Q: The target is an NADP-dependent oxidoreductase domain-containing protein.

Target sequence: MEHRNLGGLLNVSVIGLGCLPMVGYYGGKYEKKDMIALIRHAYEKGVTFFDTAEVYGPYTSEEWVGEALAPFRDKVRIGTKFGFGVEEKQPTALNSRPDHIRRAVEGSLRRLRTDHIDLLYQHRVDPNVPMEEVAGTVKDLMQEGKVLHWGLSEASARSIRRAHAVCPLSAVQSEYAIWWREPETKIFPTLEELGIGFVPIARWDVRSLRV

Starting minibinder: SIFEDILDILRELRELGIHKASFLVPIVPPSEARKIRKIFQELLEKLEKGEITEEEVKEITIELVKKYEKEGKFALAALVTFEYFSLLEYVRNQ

Predicted complex (target, then binder):
Amino acid sequence: MEHRNLGGLLNVSVIGLGCLPMVGYYGGKYEKKDMIALIRHAYEKGVTFFDTAEVYGPYTSEEWVGEALAPFRDKVRIGTKFGFGVEEKQPTALNSRPDHIRRAVEGSLRRLRTDHIDLLYQHRVDPNVPMEEVAGTVKDLMQEGKVLHWGLSEASARSIRRAHAVCPLSAVQSEYAIWWREPETKIFPTLEELGIGFVPIARWDVRSLRV
Amino acid sequence: SIFEDILDILRELRELGIHKASFLVPIVPPSEARKIRKIFQELLEKLEKGEITEEEVKEITIELVKKYEKEGKFALAALVTFEYFSLLEYVRNQ
């Protein structure tokens, strides 16, 4: 499987695995051992980019990804996300205050069994926290070596510009389905202008495909 | 090819009983993504009108994947593959 750079700074496989379904978000209950084996099988097939989030589970996806990839951490790239509060094993309201971002990243590093995150996303823009403060906090974490690249998920063009001006973005992630045109009209011109990588996410009902 | 790699993973997910697949293309030029989307929107329109078949859409997809792979445009080959499976899911849920 071939590799490319995001925003000129991150080398990843051209296909990444999304690690939300394995924690039963879309239904089903899956055993840890089977999901670790699935992650490792994807690696053996050439996948070197793994996309997770603190809120997946919550926590469980990061823990399983961290355990699965630990033996070959240096051969893969891990993306994760902050921006939801988590209380009593449930996601809560958006929270991107600087002190919360730091706690979220420290938790993600521990669960992922690594001293660095290759690509850190703000999961959703927090309307109560200026984007410049979020970007400044991530910039500090990057200077500390805890985060190598960062991005935004499902963000507006305005938010992208504000964030990029403070701490350059490598990627913007957005859901991408044949009927959904929002990225084409709202953010693509901005991403092109700023040289930011676009990361389309596809999610398919495996049973419906009948492959 | 990238098409066959994704197809193999989808079959493995089905064998494991996993309900949803989640994949990303980490590097896509936005202008090229717009072009690929337009191609598949036109294919969907022709398919809905009965002007082409699902098998013809698959054949067109495989040829386009091979073209981009020969040109070293692997992210575009991956995106073409994504557009095909998104179209297939959409059509089969009608």
């Amino acid at each position: 499987m071939e590799h490319r750079n995001l925003g000129g700074l991150l080398n990843v496989s051209v296909i990444g695995l999304g690690c939300l379904p394995m924690v039963g978000y879309y239904g089903g209950k899956y055993e840890k051992k089977d999901m670790i084996a699935l992650i490792r099988h994807a690696y053996e097939k050439g996948v070197t980019f793994f996309d997770t989030a603190e809120v997946y589970g919550p926590y469980t996806s990061e823990e399983w990804v961290g355990e699965a990839l630990a033996p070959f951490r240096d051969k893969v790239r891990i993306g994760t996300k902050f921006g939801f509060g988590v209380e009593e094993k449930q996601p809560t309201a958006l929270n991107s205050r600087p002190d919360h971002i730091r706690r979220a990243v420290e938790g993600s590093l521990r669960r992922l069994r690594t001293d660095h995150i290759d690509l850190l996303y703000q999961h959703r823009v927090d309307p109560n926290v200026p984007m410049e403060e979020v970007a400044g906090t991530v910039k500090d974490l990057m200077q500390e070596g805890k985060v190598l690249h960062w991005g935004l998920s499902e963000a507006s063009a305005r938010s992208i510009r504000r964030a990029h001006a403070v701490c350059p973005l490598s990627a913007v992630q957005s859901e991408y389905a044949i009927w959904w045109r929002e990225p084409e009209t709202k953010i693509f011109p901005t991403l092109e202008e700023l040289g930011i990588g676009f990361v389309p996410i596809a999610r398919w009902d495996v049973r419906s495909l009948r492959v | 090819s990238i098409f066959e790699d994704i197809l193999d993973i989808l079959r493995e997910l089905r064998e494991l009983g996993i309900h949803k697949a989640s994949f990303l293309v980490p590097i896509v030029p936005p202008s090229e993504a717009r072009k690929i989307r337009k191609i598949f929107q036109e294919l969907l329109e022709k398919l809905e009108k009965g002007e082409i078949t699902e098998e013809e859409v698959k054949e067109i997809t495989i040829e386009l994947v091979k073209k981009y792979e020969k040109e070293g445009k692997f992210a575009l080959a991956a995106l073409v593959t994504f557009e095909y499976f998104s179209l297939l899911e959409y059509v089969r849920n009608q």

A: All structures and binding effects discussed here are computed, not measured.

Q: The binder's R14, in helix 1, touches target V206 and hydrogen-bonds to the backbone of V211. Would R14I be a step backward?

A: No, the prediction is more like standing still. Isoleucine keeps the V206 contact and loses the hydrogen bond, which suggests that bond adds little. The starting design remains the template, the best so far.

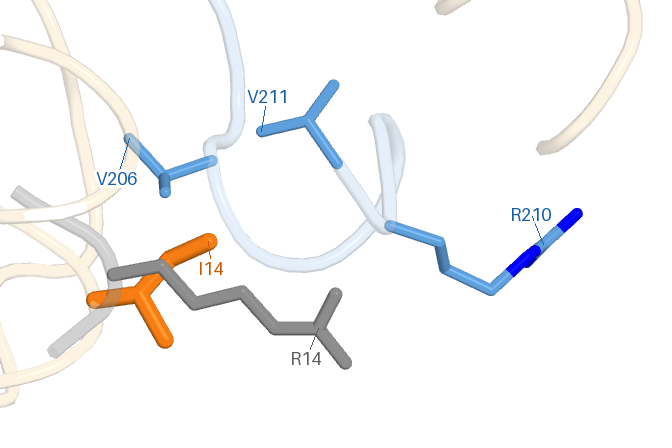
R14I near target V206, R210 and V211, with the old side chain gray, the new one orange and target residues blue. In every panel, a dashed line is a polar contact in that particular model; only those that persist from model to model count as bonds in the text.

Q: In binder helix 2, Q41 hydrogen-bonds to target R181 and the backbone of I178. What's Q41M likely to do to binding?

A: Likely nothing, as modelled, so the template stays. Methionine gives up both bonds and rests against I178, perhaps an even trade.

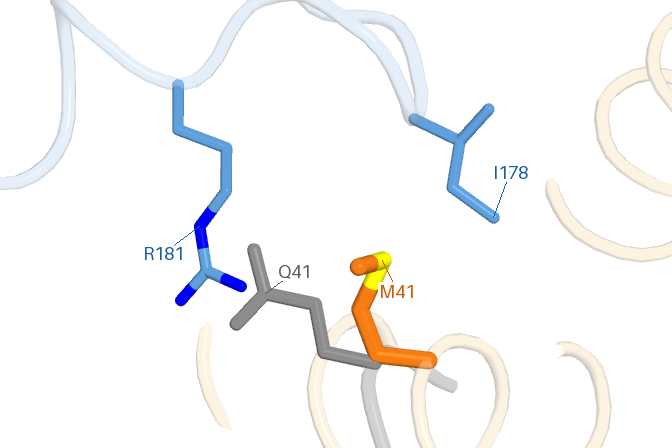
Q41M beside target I178 and R181.

Q: The binder's loop residue I27 lies against target R4 and L6. Does I27F reduce affinity?

A: No, predicted affinity increases, and this variant becomes the template. Phenylalanine reaches target L6, L10, V12, L119, A171 and V199, while its backbone hydrogen-bonds to R4 and F198. The larger ring probably fills this hydrophobic patch more fully.

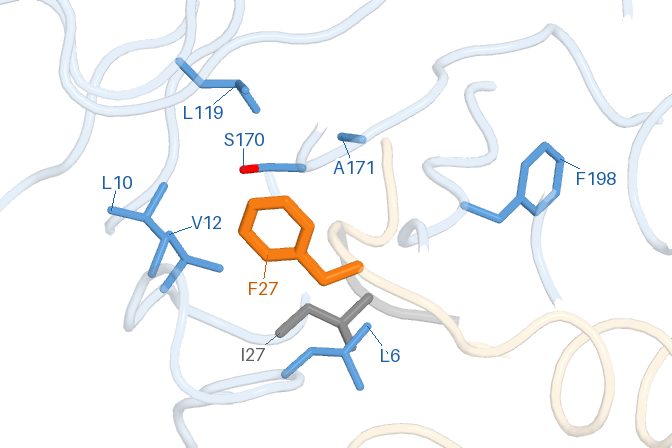
I27F among target L6, L10, V12, L119, A171 and F198.

Q: In this template, binder R14 has just its bond to the backbone of target V211. Would R14K set the binder back?

A: No, computed binding holds level, and the template keeps arginine. Lysine only grazes target V206 and V211, again suggesting that the bond is dispensable.

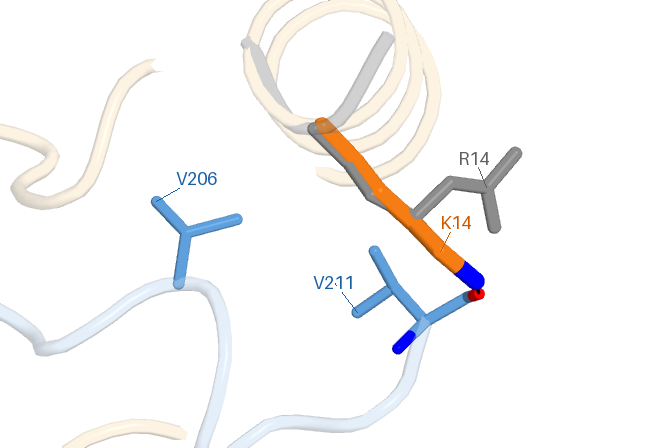
R14K near target V206 and V211.

Q: S86, in binder helix 4, hydrogen-bonds to target W204. What's S86M likely to do?

A: Next to nothing is predicted, so it isn't kept. Methionine exchanges the bond for contacts with target Y176 and A202, while several helix 1 contacts shift. The gains and losses may cancel.

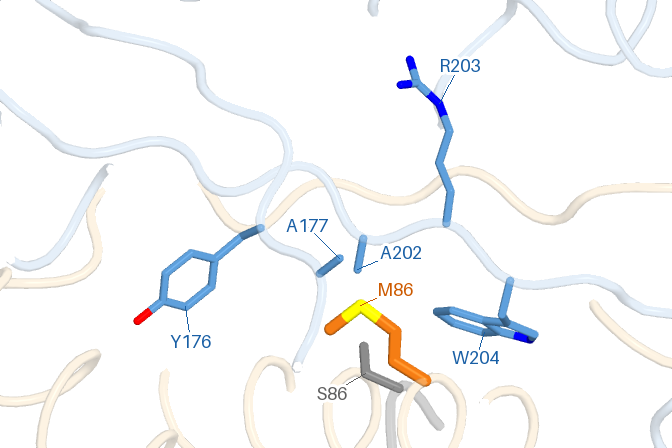
S86M with target Y176, A202 and W204.

Q: K20, on the binder's strand, sits against target P21 and Y26. Does K20Y reduce affinity?

A: Yes, modelled affinity decreases, and lysine stays. Tyrosine keeps those neighbors and adds target W204 and D205, but backbone hydrogen bonds from binder G17 to target Y30 and binder F27 to target R4 disappear. Accommodating the ring may disturb the fit elsewhere.

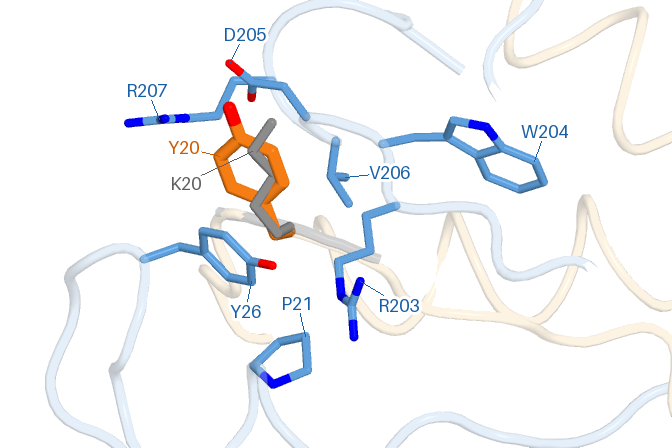
K20Y amid target P21, Y26, W204 and D205.

Q: Further along that strand, V25 touches target P200 and shares a backbone hydrogen bond with it. Would V25F be a step backward?

A: Yes, predicted binding worsens, so the template is unchanged. Phenylalanine keeps both interactions and reaches target I15, but binder L10 loses target W204, and binder H19 loses target Y26 and G27. The ring may be too bulky to fit without shifting the binder.

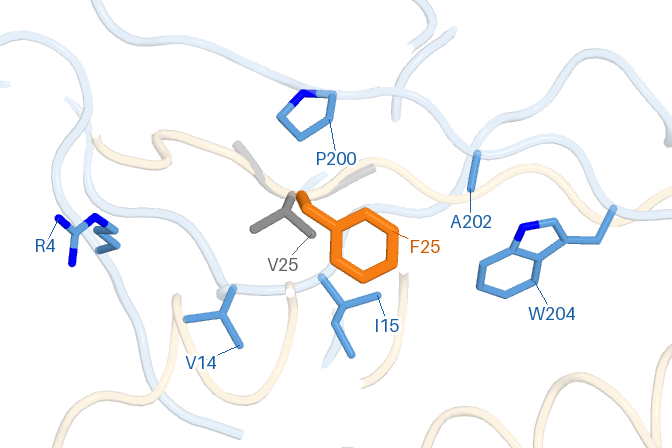
V25F near target I15, P200 and W204.

Q: Starting again from binder V25 against target P200, what's V25S likely to do to binding?

A: Likely diminish it greatly, according to the prediction, so valine stays. Serine preserves the P200 interactions, though the binder loses contacts elsewhere with target K45, F49 and V211. The local contacts don't explain so large a drop, but a small polar residue may supply less hydrophobic burial and support the strand less well.

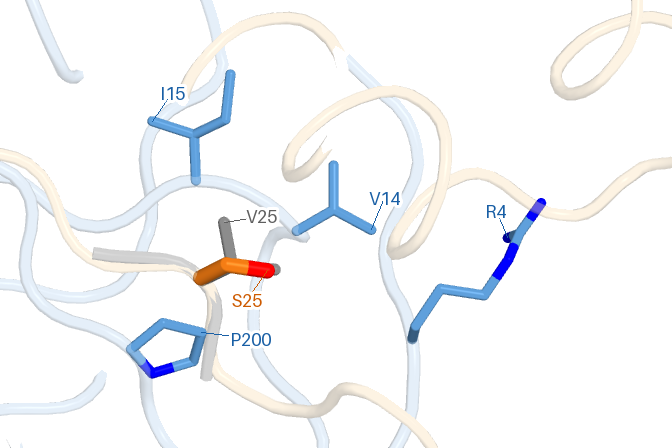
V25S near target V14, I15 and P200.

Q: Next door, binder P26 touches target V12, V14, I15 and F49. Does P26M lower affinity?

A: No, computed affinity rises, and the template now carries I27F+P26M. Methionine contacts target V12, F49 and V199 and makes a backbone hydrogen bond with V14. Proline has no backbone NH to donate, so replacing it plausibly improves strand pairing. That seems to outweigh binder F27 losing its contact with target V12 and its bond to F198.

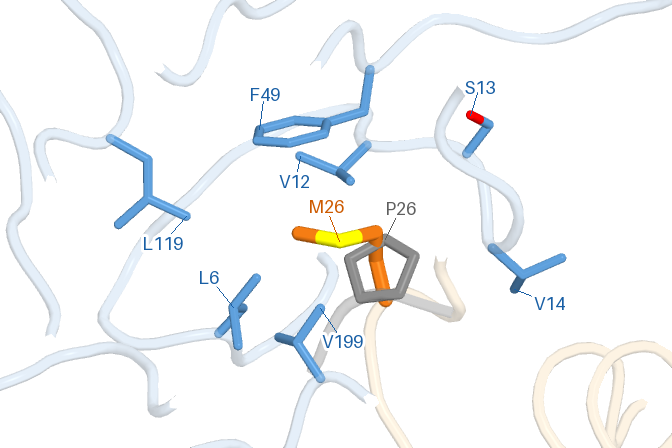
P26M with target V12, V14, F49 and V199.

Q: R92, in binder helix 4, hydrogen-bonds to the backbone of target L209. Would R92Y lose ground?

A: No, it is expected to stand still, and isn't adopted. Tyrosine instead touches and hydrogen-bonds to target R210, while binder L88 loses target L209. One attachment apparently substitutes for another.

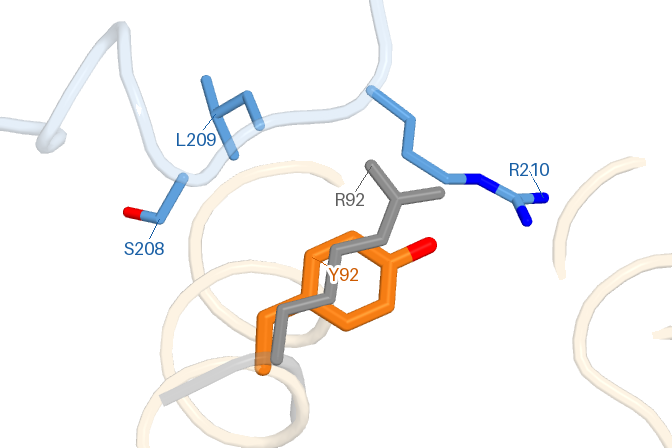
R92Y beside target S208, L209 and R210.

Q: On the same helix, F82 rests against target A202 and W204. What's F82V likely to do?

A: Likely very little, as computed, so the template keeps phenylalanine. Valine loses A202 but still reaches W204, suggesting that a smaller hydrophobic side chain suffices.

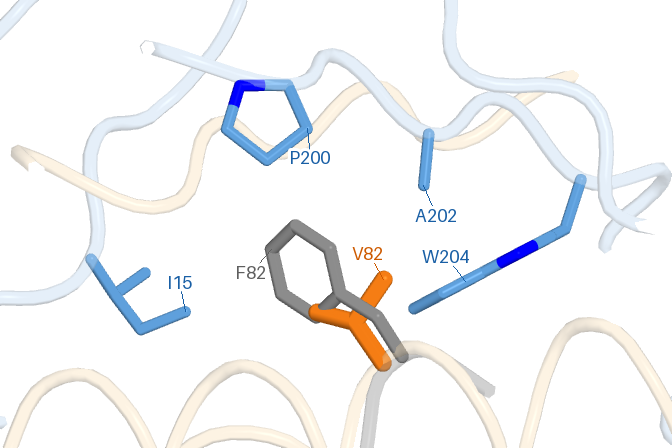
F82V near target A202 and W204.

Q: Binder M26 touches target V12, F49 and V199 and pairs with the backbone of V14. Does M26Y reduce affinity?

A: No, predicted affinity seems steady, and methionine stays. Tyrosine contacts target G16, F49 and V199 and retains the V14 bond. That fits the idea that backbone pairing matters more here than the exact side chain.

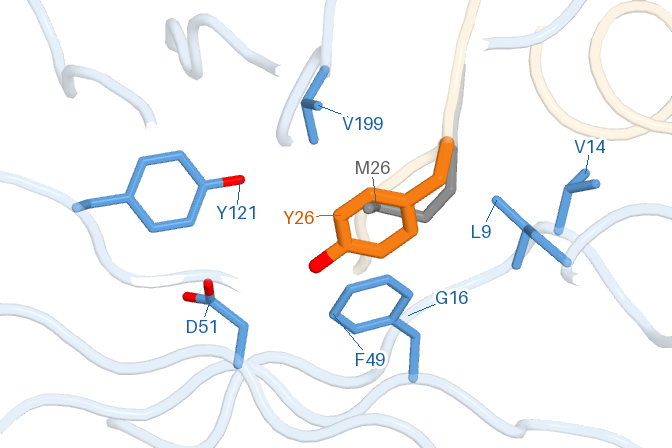
M26Y among target V14, G16, F49 and V199.

Q: Binder F27 now lies against target L6, G197 and V199. Would F27E be a step backward?

A: No, modelled binding hardly moves, and the template is retained. Glutamate keeps L6 and G197 and hydrogen-bonds to the backbone of target G7. That bond may compensate, or the ring may matter less now that binder M26 also covers target V199.

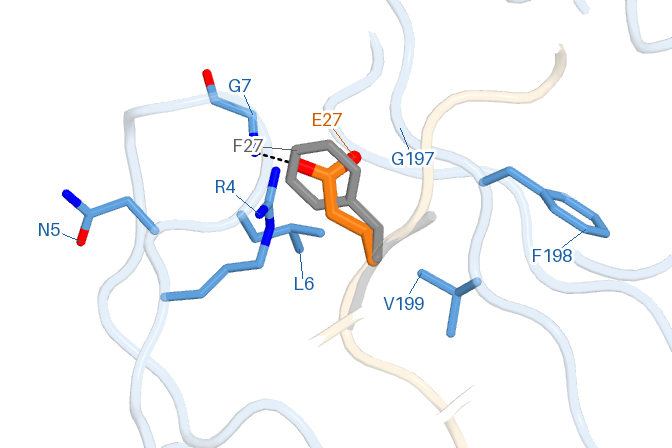
F27E near target L6, G7, G197 and V199.

Q: D8, in binder helix 1, forms a salt bridge with target K45. What's D8E likely to do to binding?

A: Likely nothing, by the prediction, so aspartate stays. Glutamate makes the same bridge, which apparently tolerates the extra length, although binder I9 and L16 lose some contacts.

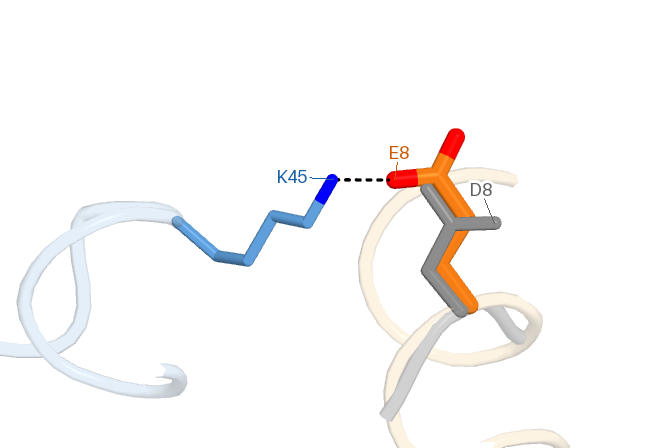
D8E beside target K45.

Q: The binder's strand residue S22 touches target G18 and P21, pairing with the backbone of G18. Does S22E weaken affinity?

A: No, computed affinity is about the same, and serine remains. Glutamate keeps those interactions and adds a salt bridge to target R203 and a hydrogen bond to target Y26. The cost of stripping water from the charge may offset them.

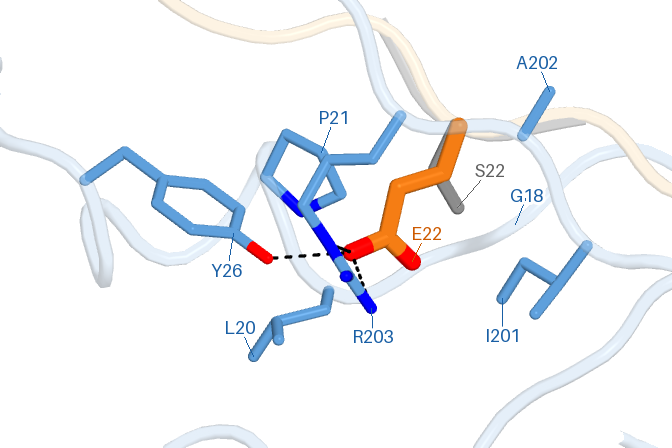
S22E with target G18, P21, Y26 and R203.

Q: R37, in binder helix 2, touches target Y176 and I178 and hydrogen-bonds to the backbones of Y176, A177 and W180. Would R37K be a setback?

A: No, predicted binding stays level, and the change isn't kept. Lysine retains only the Y176 contact and the A177 bond. Arginine's other bonds may add little, or new contacts elsewhere may make up for them.

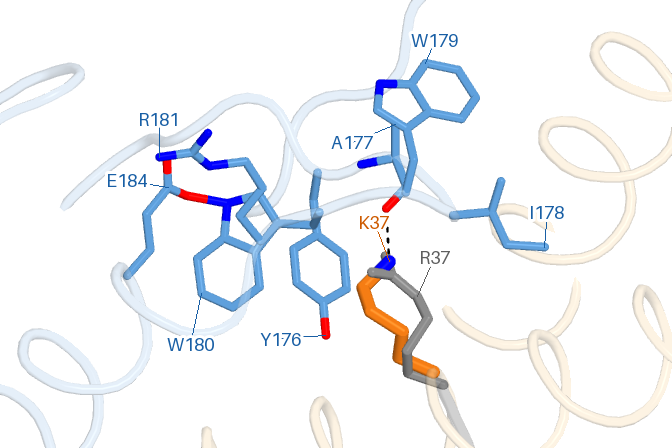
R37K near target Y176, A177, I178 and W180.

Q: Which design comes out best overall?

A: The one carrying P26M+I27F, which is predicted to bind far better than the start and has a confidently modelled interface.

Its sequence: SIFEDILDILRELRELGIHKASFLVMFVPPSEARKIRKIFQELLEKLEKGEITEEEVKEITIELVKKYEKEGKFALAALVTFEYFSLLEYVRNQ

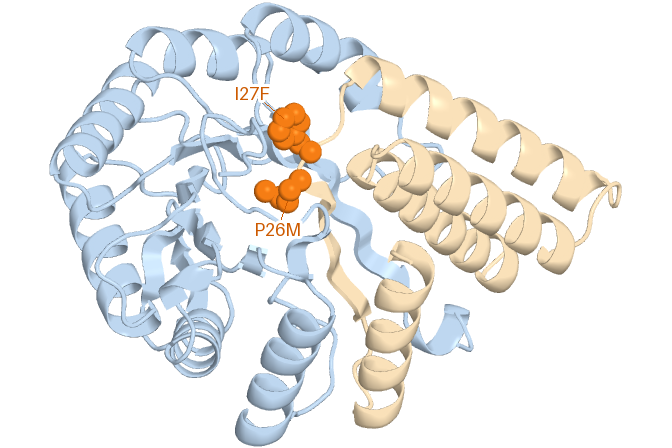
The whole complex, with the target pale blue, the binder pale orange and the side chains of P26M+I27F as orange spheres.

Q: What does this target want from a binder?

A: The predictions favor a strand, binder residues 21 to 26, whose backbone pairs with target V14, G16 and G18 on one side and P200, A202 and W204 on the other. They prefer compact, hydrophobic valine at binder position 25, and at 26 a residue such as methionine or tyrosine that offers a backbone NH and covers target F49 and V199. At 27, phenylalanine beats isoleucine, though glutamate does about as well once M26 is present.

Around the strand, binder L10 and F85 meet target W204 and L209, and helix 2 lies against Y176 and F188. Binder positions 8, 14, 22, 37, 41, 82, 86 and 92 tolerate the changes tried without predicted gain, even when contacts are added. The predictions argue against proline at 26, tyrosine at 20, and phenylalanine or especially serine at 25.